The site on this CsbD family protein from a Tissierellia bacterium posed a problem of mixed charge. Its helices and loops presented many acidic side chains, interspersed with lysines and a few aromatic rings, so a binder had to accommodate both signs of charge at close quarters.

Target: MGDKVENKFDQAKGWMKEKWGWLTDDDFLEMEGKAEKIKAKVKDHYGDAKWEAEYDEFTREYPEYK

Starting antibody Fv: VH: EVQLQESGPGLVKPGGSLSLSCAASGFTFSSYLMSWVRQTPERGLEWVAYITAKTGKTYAPSTVKGRFTVSRDNAKNTLYLQMNSLTSEDTAVYYCAALSWTGSVLLEYWGQGTLVTVSS VL: DIQMTQSPASLSASVGDRVTITCRASENIYNELAWYQQKPGKSPKLLVYNAKSLAEGVPSRFSGSGSGTDFSLTISSLQPEDFATYYCQHDYGDTWTFGSGTKLEIK

Predicted starting complex, target first:
């Protein structure tokens, strides 16, 4: 295709902004499109009680971040 | 059918200790976060402790931290609360609760509660 | 610690009334708030989680609203079975706090 392969993280940002409205622009920069950094933000916000369920919902939509 | 049944001695003297248990059935116990919540007419509901399903991490508020220890035995489907250095402020009905997030849906079950009285 | 200020402490209302109970957090808890109903002699029952989501089996006359620090539970047309004590609870992060409760009594 005449297009470059888009950053997969850019494709996921719309989902994250809608689902996780607590994320800031600085949070998205800090994530650097890496699964481990996305997990860290989700875990920090939701805590041990809830973070896995939230993250599992994300990876159902974007399996590349498992 | 889901059941949570609290049990333990109901009366203890100030300074004493007591252990509560909660027997669970009707769900996959090892996949649920387990929690203790207590209640008095004067103070209402107060979270006392929880223990996570996956890693077994425990959390408690400062009012009981160091005196109360929550634990679980997944082989026996049983949640425990060890309570030490009890005072009259610890007199309450104690509830066992189970929580699980499933696909962004919160599933929550409660026991019927057991009364603990700390009195001379 | 995040404090939850719940008001009113008690409320008298008639069947058919619309009632609103409020809860204010001392810090931003985003949408991490639940509402519970408790009848005398019974264990608490979850009504609302994540501020606005109705728990399974909860009648549609119940609704939650709010985000950040200010939250409300509304019953659009009060029924006889709704006379109970209501509690909010935040579950933001690893520590949790209940509000002091609102006793809803029949007028």

HC and LC mark the binder's heavy and light chains, each numbered sequentially; unprefixed residues belong to the target. All structures and binding effects here were computed rather than measured. Each mutant was built on and compared with the template, the best design up to that point.

## Mutant 1

With HC Lys57Thr, predicted binding deteriorated. The lysine, in CDR-H2, had formed a salt bridge with Asp48. Threonine is short and neutral, so lost reach or charge may have mattered, but the mutant could not be placed reliably on the target.

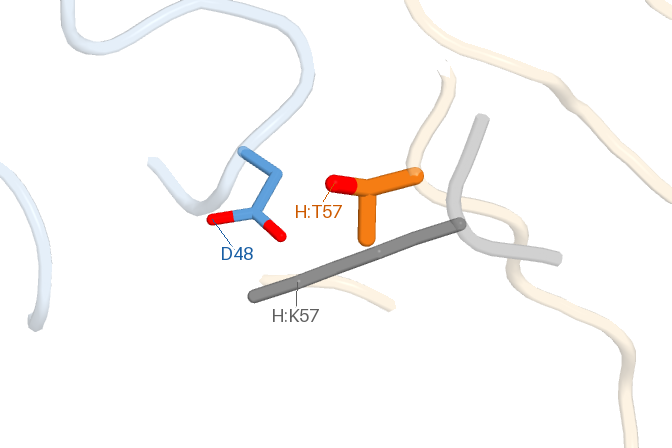
HC Lys57Thr near Asp48, with the old side chain gray, the new one orange and target residues blue. Dashes in these pictures mark polar contacts in a single prediction; the text follows the consensus of the predictions, so the two can differ.

## Mutant 2

HC Ser104Arg with LC Glu32Ser probably cost a great deal of affinity. The CDR-H3 serine had hydrogen-bonded to Lys19 and Glu57. The CDR-L1 glutamate had hydrogen-bonded to His45, packed against Tyr46 and paired with Lys50. No dependable pose emerged; added bulk or lost negative charge could have been responsible.

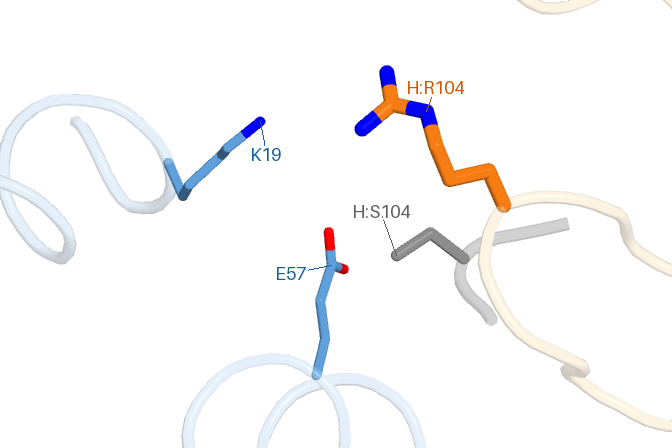
HC Ser104Arg with Lys19 and Glu57.

## Mutant 3

LC Tyr30Thr with LC Glu32Val was a large predicted loss for binding. The CDR-L1 tyrosine had rested against Trp22 and His45. Threonine offers no comparable ring, and valine cannot form a salt bridge with Lys50. Either might explain the result, though the binding mode remained unresolved.

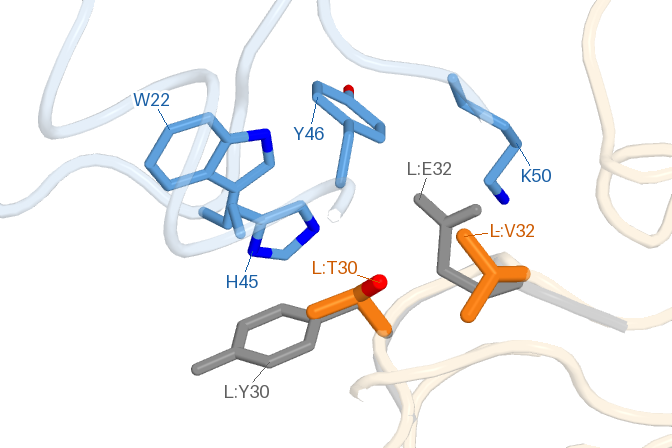
LC Tyr30Thr and LC Glu32Val overlaid on the template's pose, with Trp22, His45, Tyr46 and Lys50.

## Mutant 4

The mutant combining HC Leu33Val and LC Tyr92Ile was likely far looser than the template. The CDR-H1 leucine had touched Ala49, and the CDR-L3 tyrosine had lain against His45. Both swaps shrank a packing surface, a possible cause that the uncertain pose could not confirm.

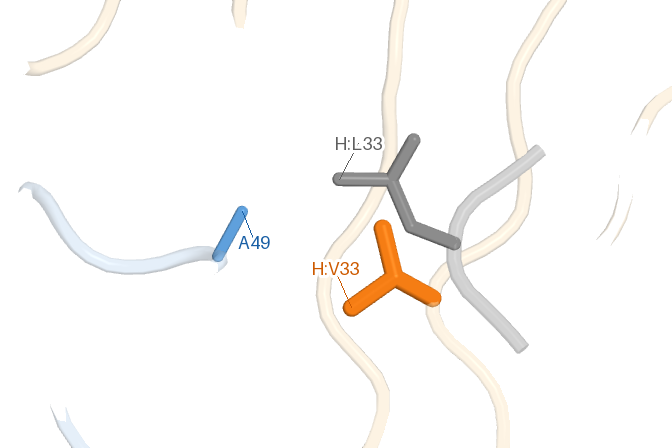
HC Leu33Val beside Ala49.

## Mutant 5

Following HC Ser104Asn and LC Tyr92Glu, the binder was expected to bind much more weakly. Asparagine can hydrogen-bond, but needs more room than serine between Lys19 and Glu57. Glutamate replaced the ring at His45 with a charge near an already acidic surface. Without a trustworthy pose, both explanations stayed tentative.

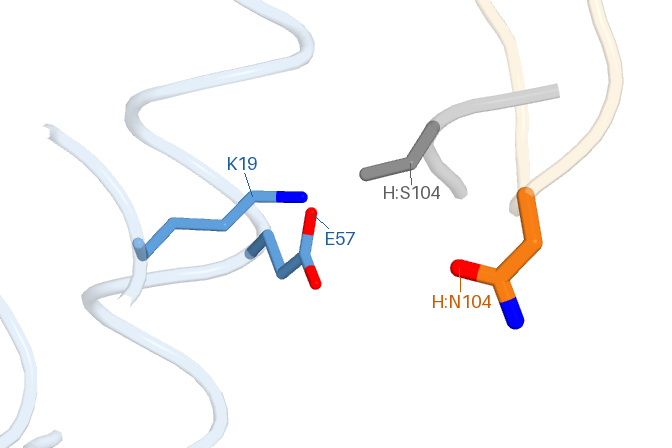
HC Ser104Asn superimposed on the template's pose, with Lys19 and Glu57.

## Mutant 6

With HC Leu33Phe and LC Tyr30Ile, modelled binding fell sharply. Phenylalanine may have crowded Ala49, while isoleucine lacked the flat face that tyrosine had offered Trp22 and His45. The new contacts could not be established.

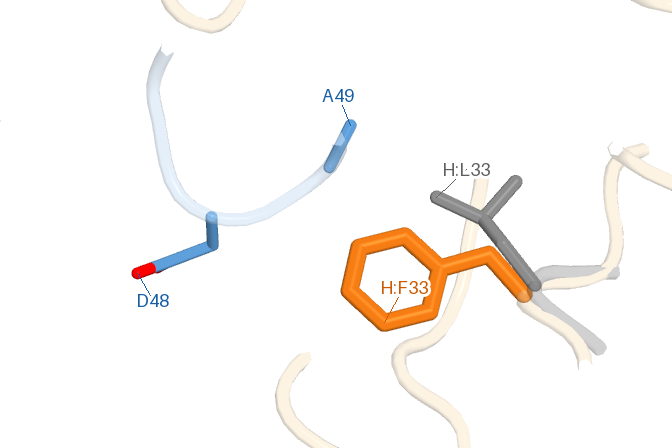
HC Leu33Phe overlaid on the template's pose, with Asp48 and Ala49.

## Mutant 7

LC Tyr30Met with LC Tyr92Ser probably lowered affinity greatly. Both rings flanking His45 were removed, and no convincing pose remained. Flexible methionine and small serine were plausibly poor substitutes for aromatic packing, though their effects were inseparable.

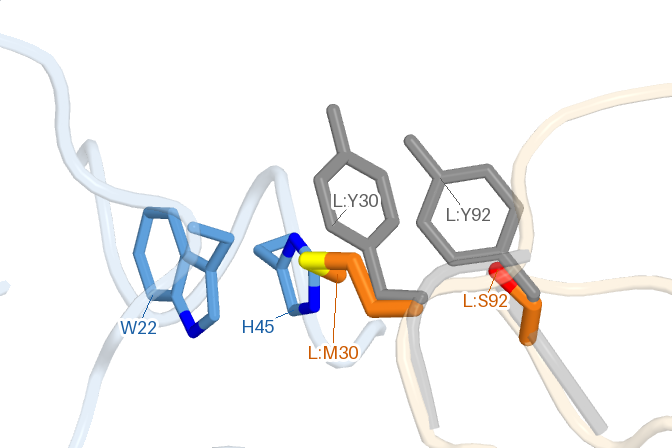
LC Tyr30Met and LC Tyr92Ser set on the template's pose, with Trp22 and His45.

## Mutant 8

LC Asp91Asn with LC Asp94Trp, both in CDR-L3, was a heavy predicted loss. LC Asp91 had held Lys50 through a salt bridge and a backbone hydrogen bond. LC Asp94 had bonded to the Asp48 backbone despite their like charges. Any relief of repulsion was perhaps outweighed by lost charge pairing or tryptophan's bulk; the pose was too doubtful to tell.

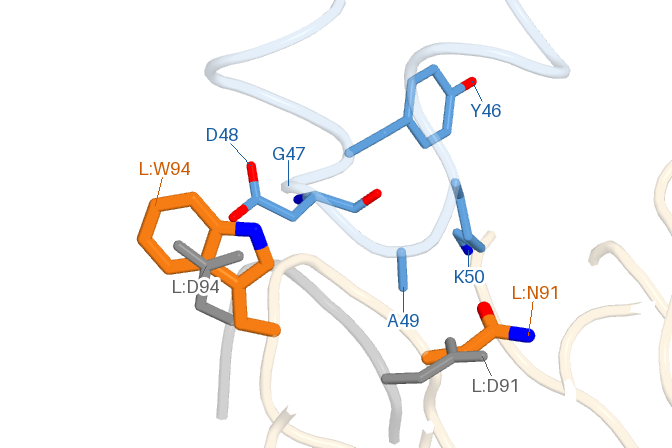
LC Asp91Asn and LC Asp94Trp beside the stretch from Tyr46 to Lys50.

## Mutant 9

The HC Tyr59Phe mutant was likely much looser than the template. This CDR-H2 tyrosine had both packed against and hydrogen-bonded to Asp48. The mutant had no reliable placement, but since only the hydroxyl was removed, the hydrogen bond appeared important.

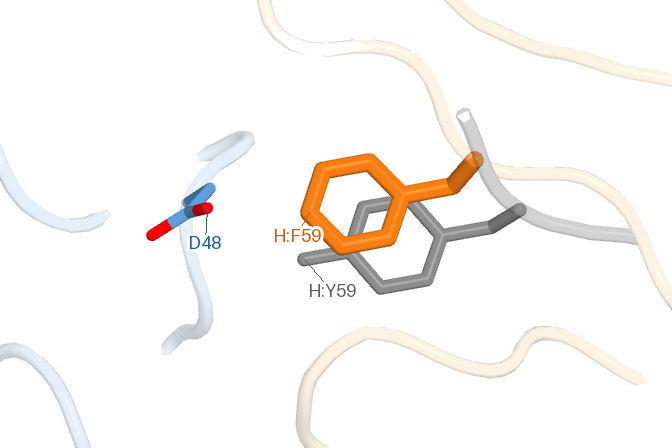
HC Tyr59Phe next to Asp48.

## Mutant 10

Following HC Ser104Lys and LC Tyr92Asn, computed binding was far weaker. Lysine might have suited Glu57 but repelled Lys19, and asparagine gave up the ring against His45. Again, no pose was firm enough to distinguish these possibilities.

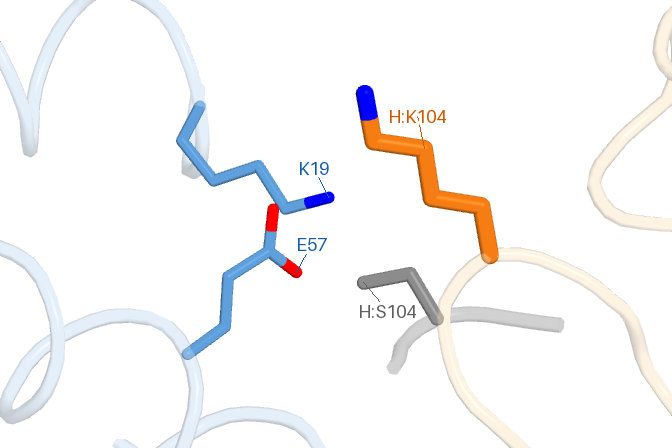
HC Ser104Lys laid over the template's pose, with Lys19 and Glu57.

## Mutant 11

With HC Trp101Tyr and LC Gly93Arg, predicted binding improved. In CDR-H3, tyrosine preserved the packing against Lys50. In CDR-L3, glycine had only grazed His45 and Tyr46, whereas arginine formed a salt bridge with Asp44 and a hydrogen bond to its backbone. LC Asp94 also settled against Gly47. Engaging another acid plausibly helped, although neither swap was tested alone. Both entered the template.

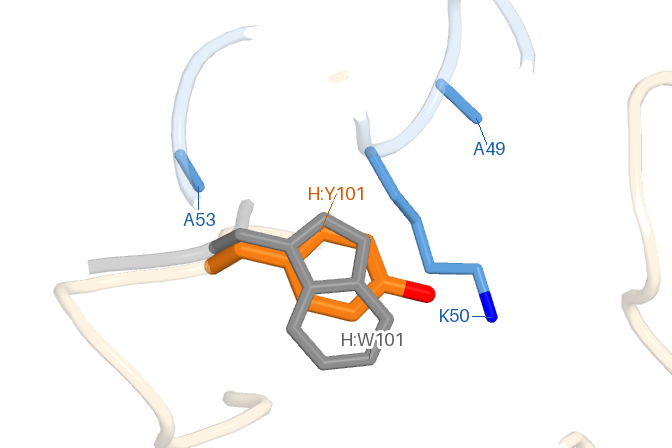
HC Trp101Tyr with Ala49, Lys50 and Ala53.

## Mutant 12

LC Tyr30Arg with LC Asp94Ser probably meant a steep drop in affinity. Arginine replaced the ring against Trp22 and His45, while serine replaced the aspartate that had touched Gly47 and bonded to the Asp48 backbone. Losing either fit could have hurt, but the resulting arrangement was unclear.

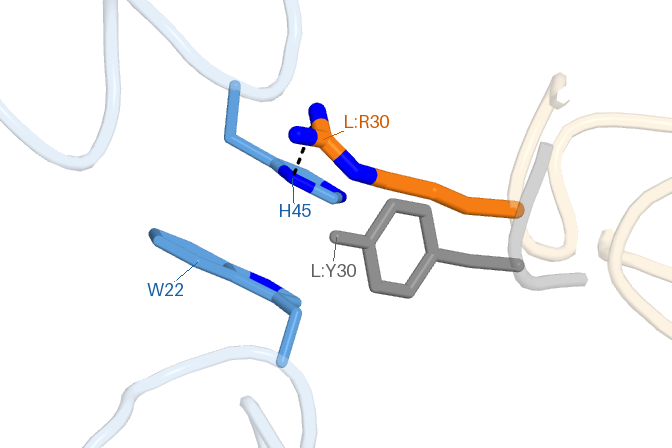
LC Tyr30Arg with Trp22 and His45.

## Mutant 13

HC Tyr59Gln was a predicted gain and was carried forward. Glutamine kept the hydrogen bond to Asp48 without the ring's packing, and LC Arg93 added a backbone-to-backbone bond with His45. Together with the phenylalanine result, this suggested that a hydrogen-bond donor mattered more than a ring.

However, the salt bridges from HC Lys54 to Glu52 and HC Lys57 to Asp48 disappeared, as did the bond from HC Ser104 to Glu57. The contacts therefore did not fully explain the gain.

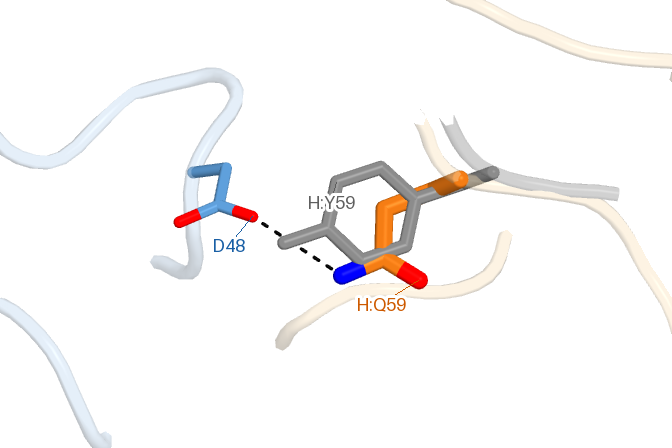
HC Tyr59Gln facing Asp48.

## Mutant 14

The mutant carrying HC Tyr50Leu and LC Asp91Asn was likely far looser than the template. The CDR-H2 tyrosine had covered Asp48 and Ala49 and bonded to the latter's backbone, a bond leucine's side chain cannot make. Asparagine again removed a charge paired with Lys50. Either loss could have mattered, and no credible pose was found.

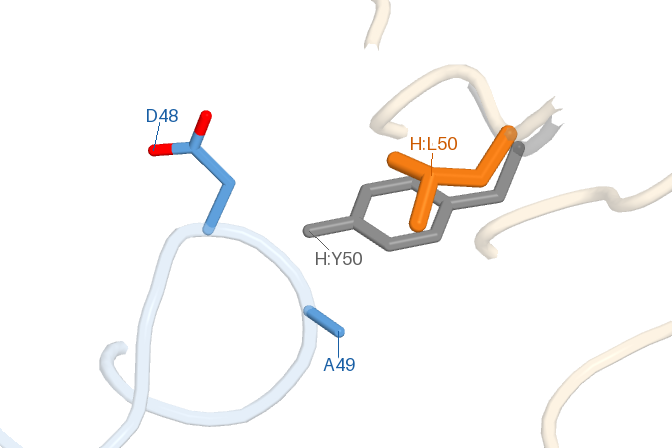
HC Tyr50Leu overlaid on the template's pose, with Asp48 and Ala49.

## Mutant 15

Following HC Leu33Ile and HC Tyr101Trp, the binder was predicted to bind more strongly. Isoleucine maintained the packing on Ala49. The restored tryptophan covered Lys50 and Ala53, as tyrosine had, and also packed against and hydrogen-bonded to Glu54. HC Gly103 gained a backbone bond to Lys19 and HC Ser104 regained Glu57, while LC Asp91 lost its packing on Lys50. The larger ring may have helped, but its contribution was not isolated. Both swaps were kept.

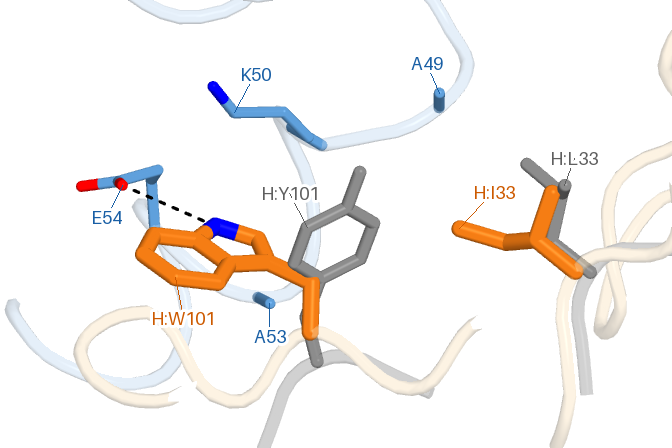
HC Leu33Ile and HC Tyr101Trp with Ala49, Lys50, Ala53 and Glu54.

## Mutant 16

With LC Tyr30Ala and LC Glu32Tyr, modelled binding deteriorated greatly. Alanine made no stable contact in place of the ring on Trp22 and His45. The new tyrosine bonded to His45 and packed against it and Tyr46, but gave up the Lys50 salt bridge.

HC Lys54 gained a salt bridge with Asp56, while HC Trp101 lost its packing on Glu54, HC Ser104 its bond to Glu57, and LC Tyr92 its contact with His45. A ring at this new position apparently could not compensate.

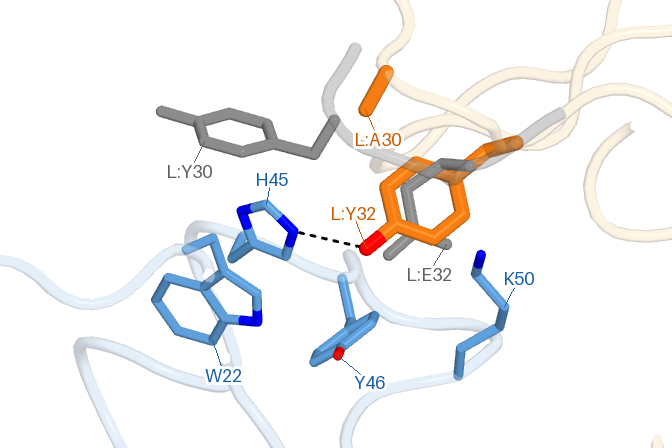
LC Tyr30Ala and LC Glu32Tyr with Trp22, His45, Tyr46 and Lys50.

## The resulting design

Mutant 15 was the best overall, with far better predicted binding than the start and a moderately confident interface. Its net swaps were HC Leu33Ile, HC Tyr59Gln and LC Gly93Arg.

Final sequence: VH: EVQLQESGPGLVKPGGSLSLSCAASGFTFSSYIMSWVRQTPERGLEWVAYITAKTGKTQAPSTVKGRFTVSRDNAKNTLYLQMNSLTSEDTAVYYCAALSWTGSVLLEYWGQGTLVTVSS VL: DIQMTQSPASLSASVGDRVTITCRASENIYNELAWYQQKPGKSPKLLVYNAKSLAEGVPSRFSGSGSGTDFSLTISSLQPEDFATYYCQHDYRDTWTFGSGTKLEIK

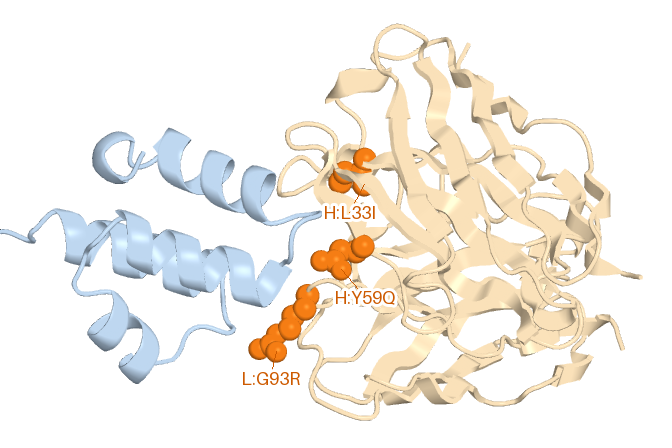
The final complex, with the target pale blue, the binder pale orange and side chains differing from the start as orange spheres.

## What the predictions favored

The predictions favored a close fit along Asp44 to Lys50. Arginine at LC 93 engaged Asp44, tyrosines at LC 30 and LC 92 flanked His45, and LC Glu32 and LC Asp91 paired with Lys50. Asp48 favored a hydrogen-bond donor at HC 59, with glutamine ahead of tyrosine, and lysine over threonine at HC 57. HC Tyr50 and a medium aliphatic residue at HC 33 covered Ala49. Beyond that stretch, HC Trp101 reached Glu54 and the small HC Ser104 met Glu57.

The clearest swap to avoid was phenylalanine at HC 59. Predicted binding also fell whenever a mutant removed the His45 tyrosines or Lys50 acids, enlarged HC Ser104, put valine or phenylalanine at HC 33, or replaced HC Tyr50 or LC Asp94. Those swaps all came in pairs, so the warnings for individual positions remained provisional.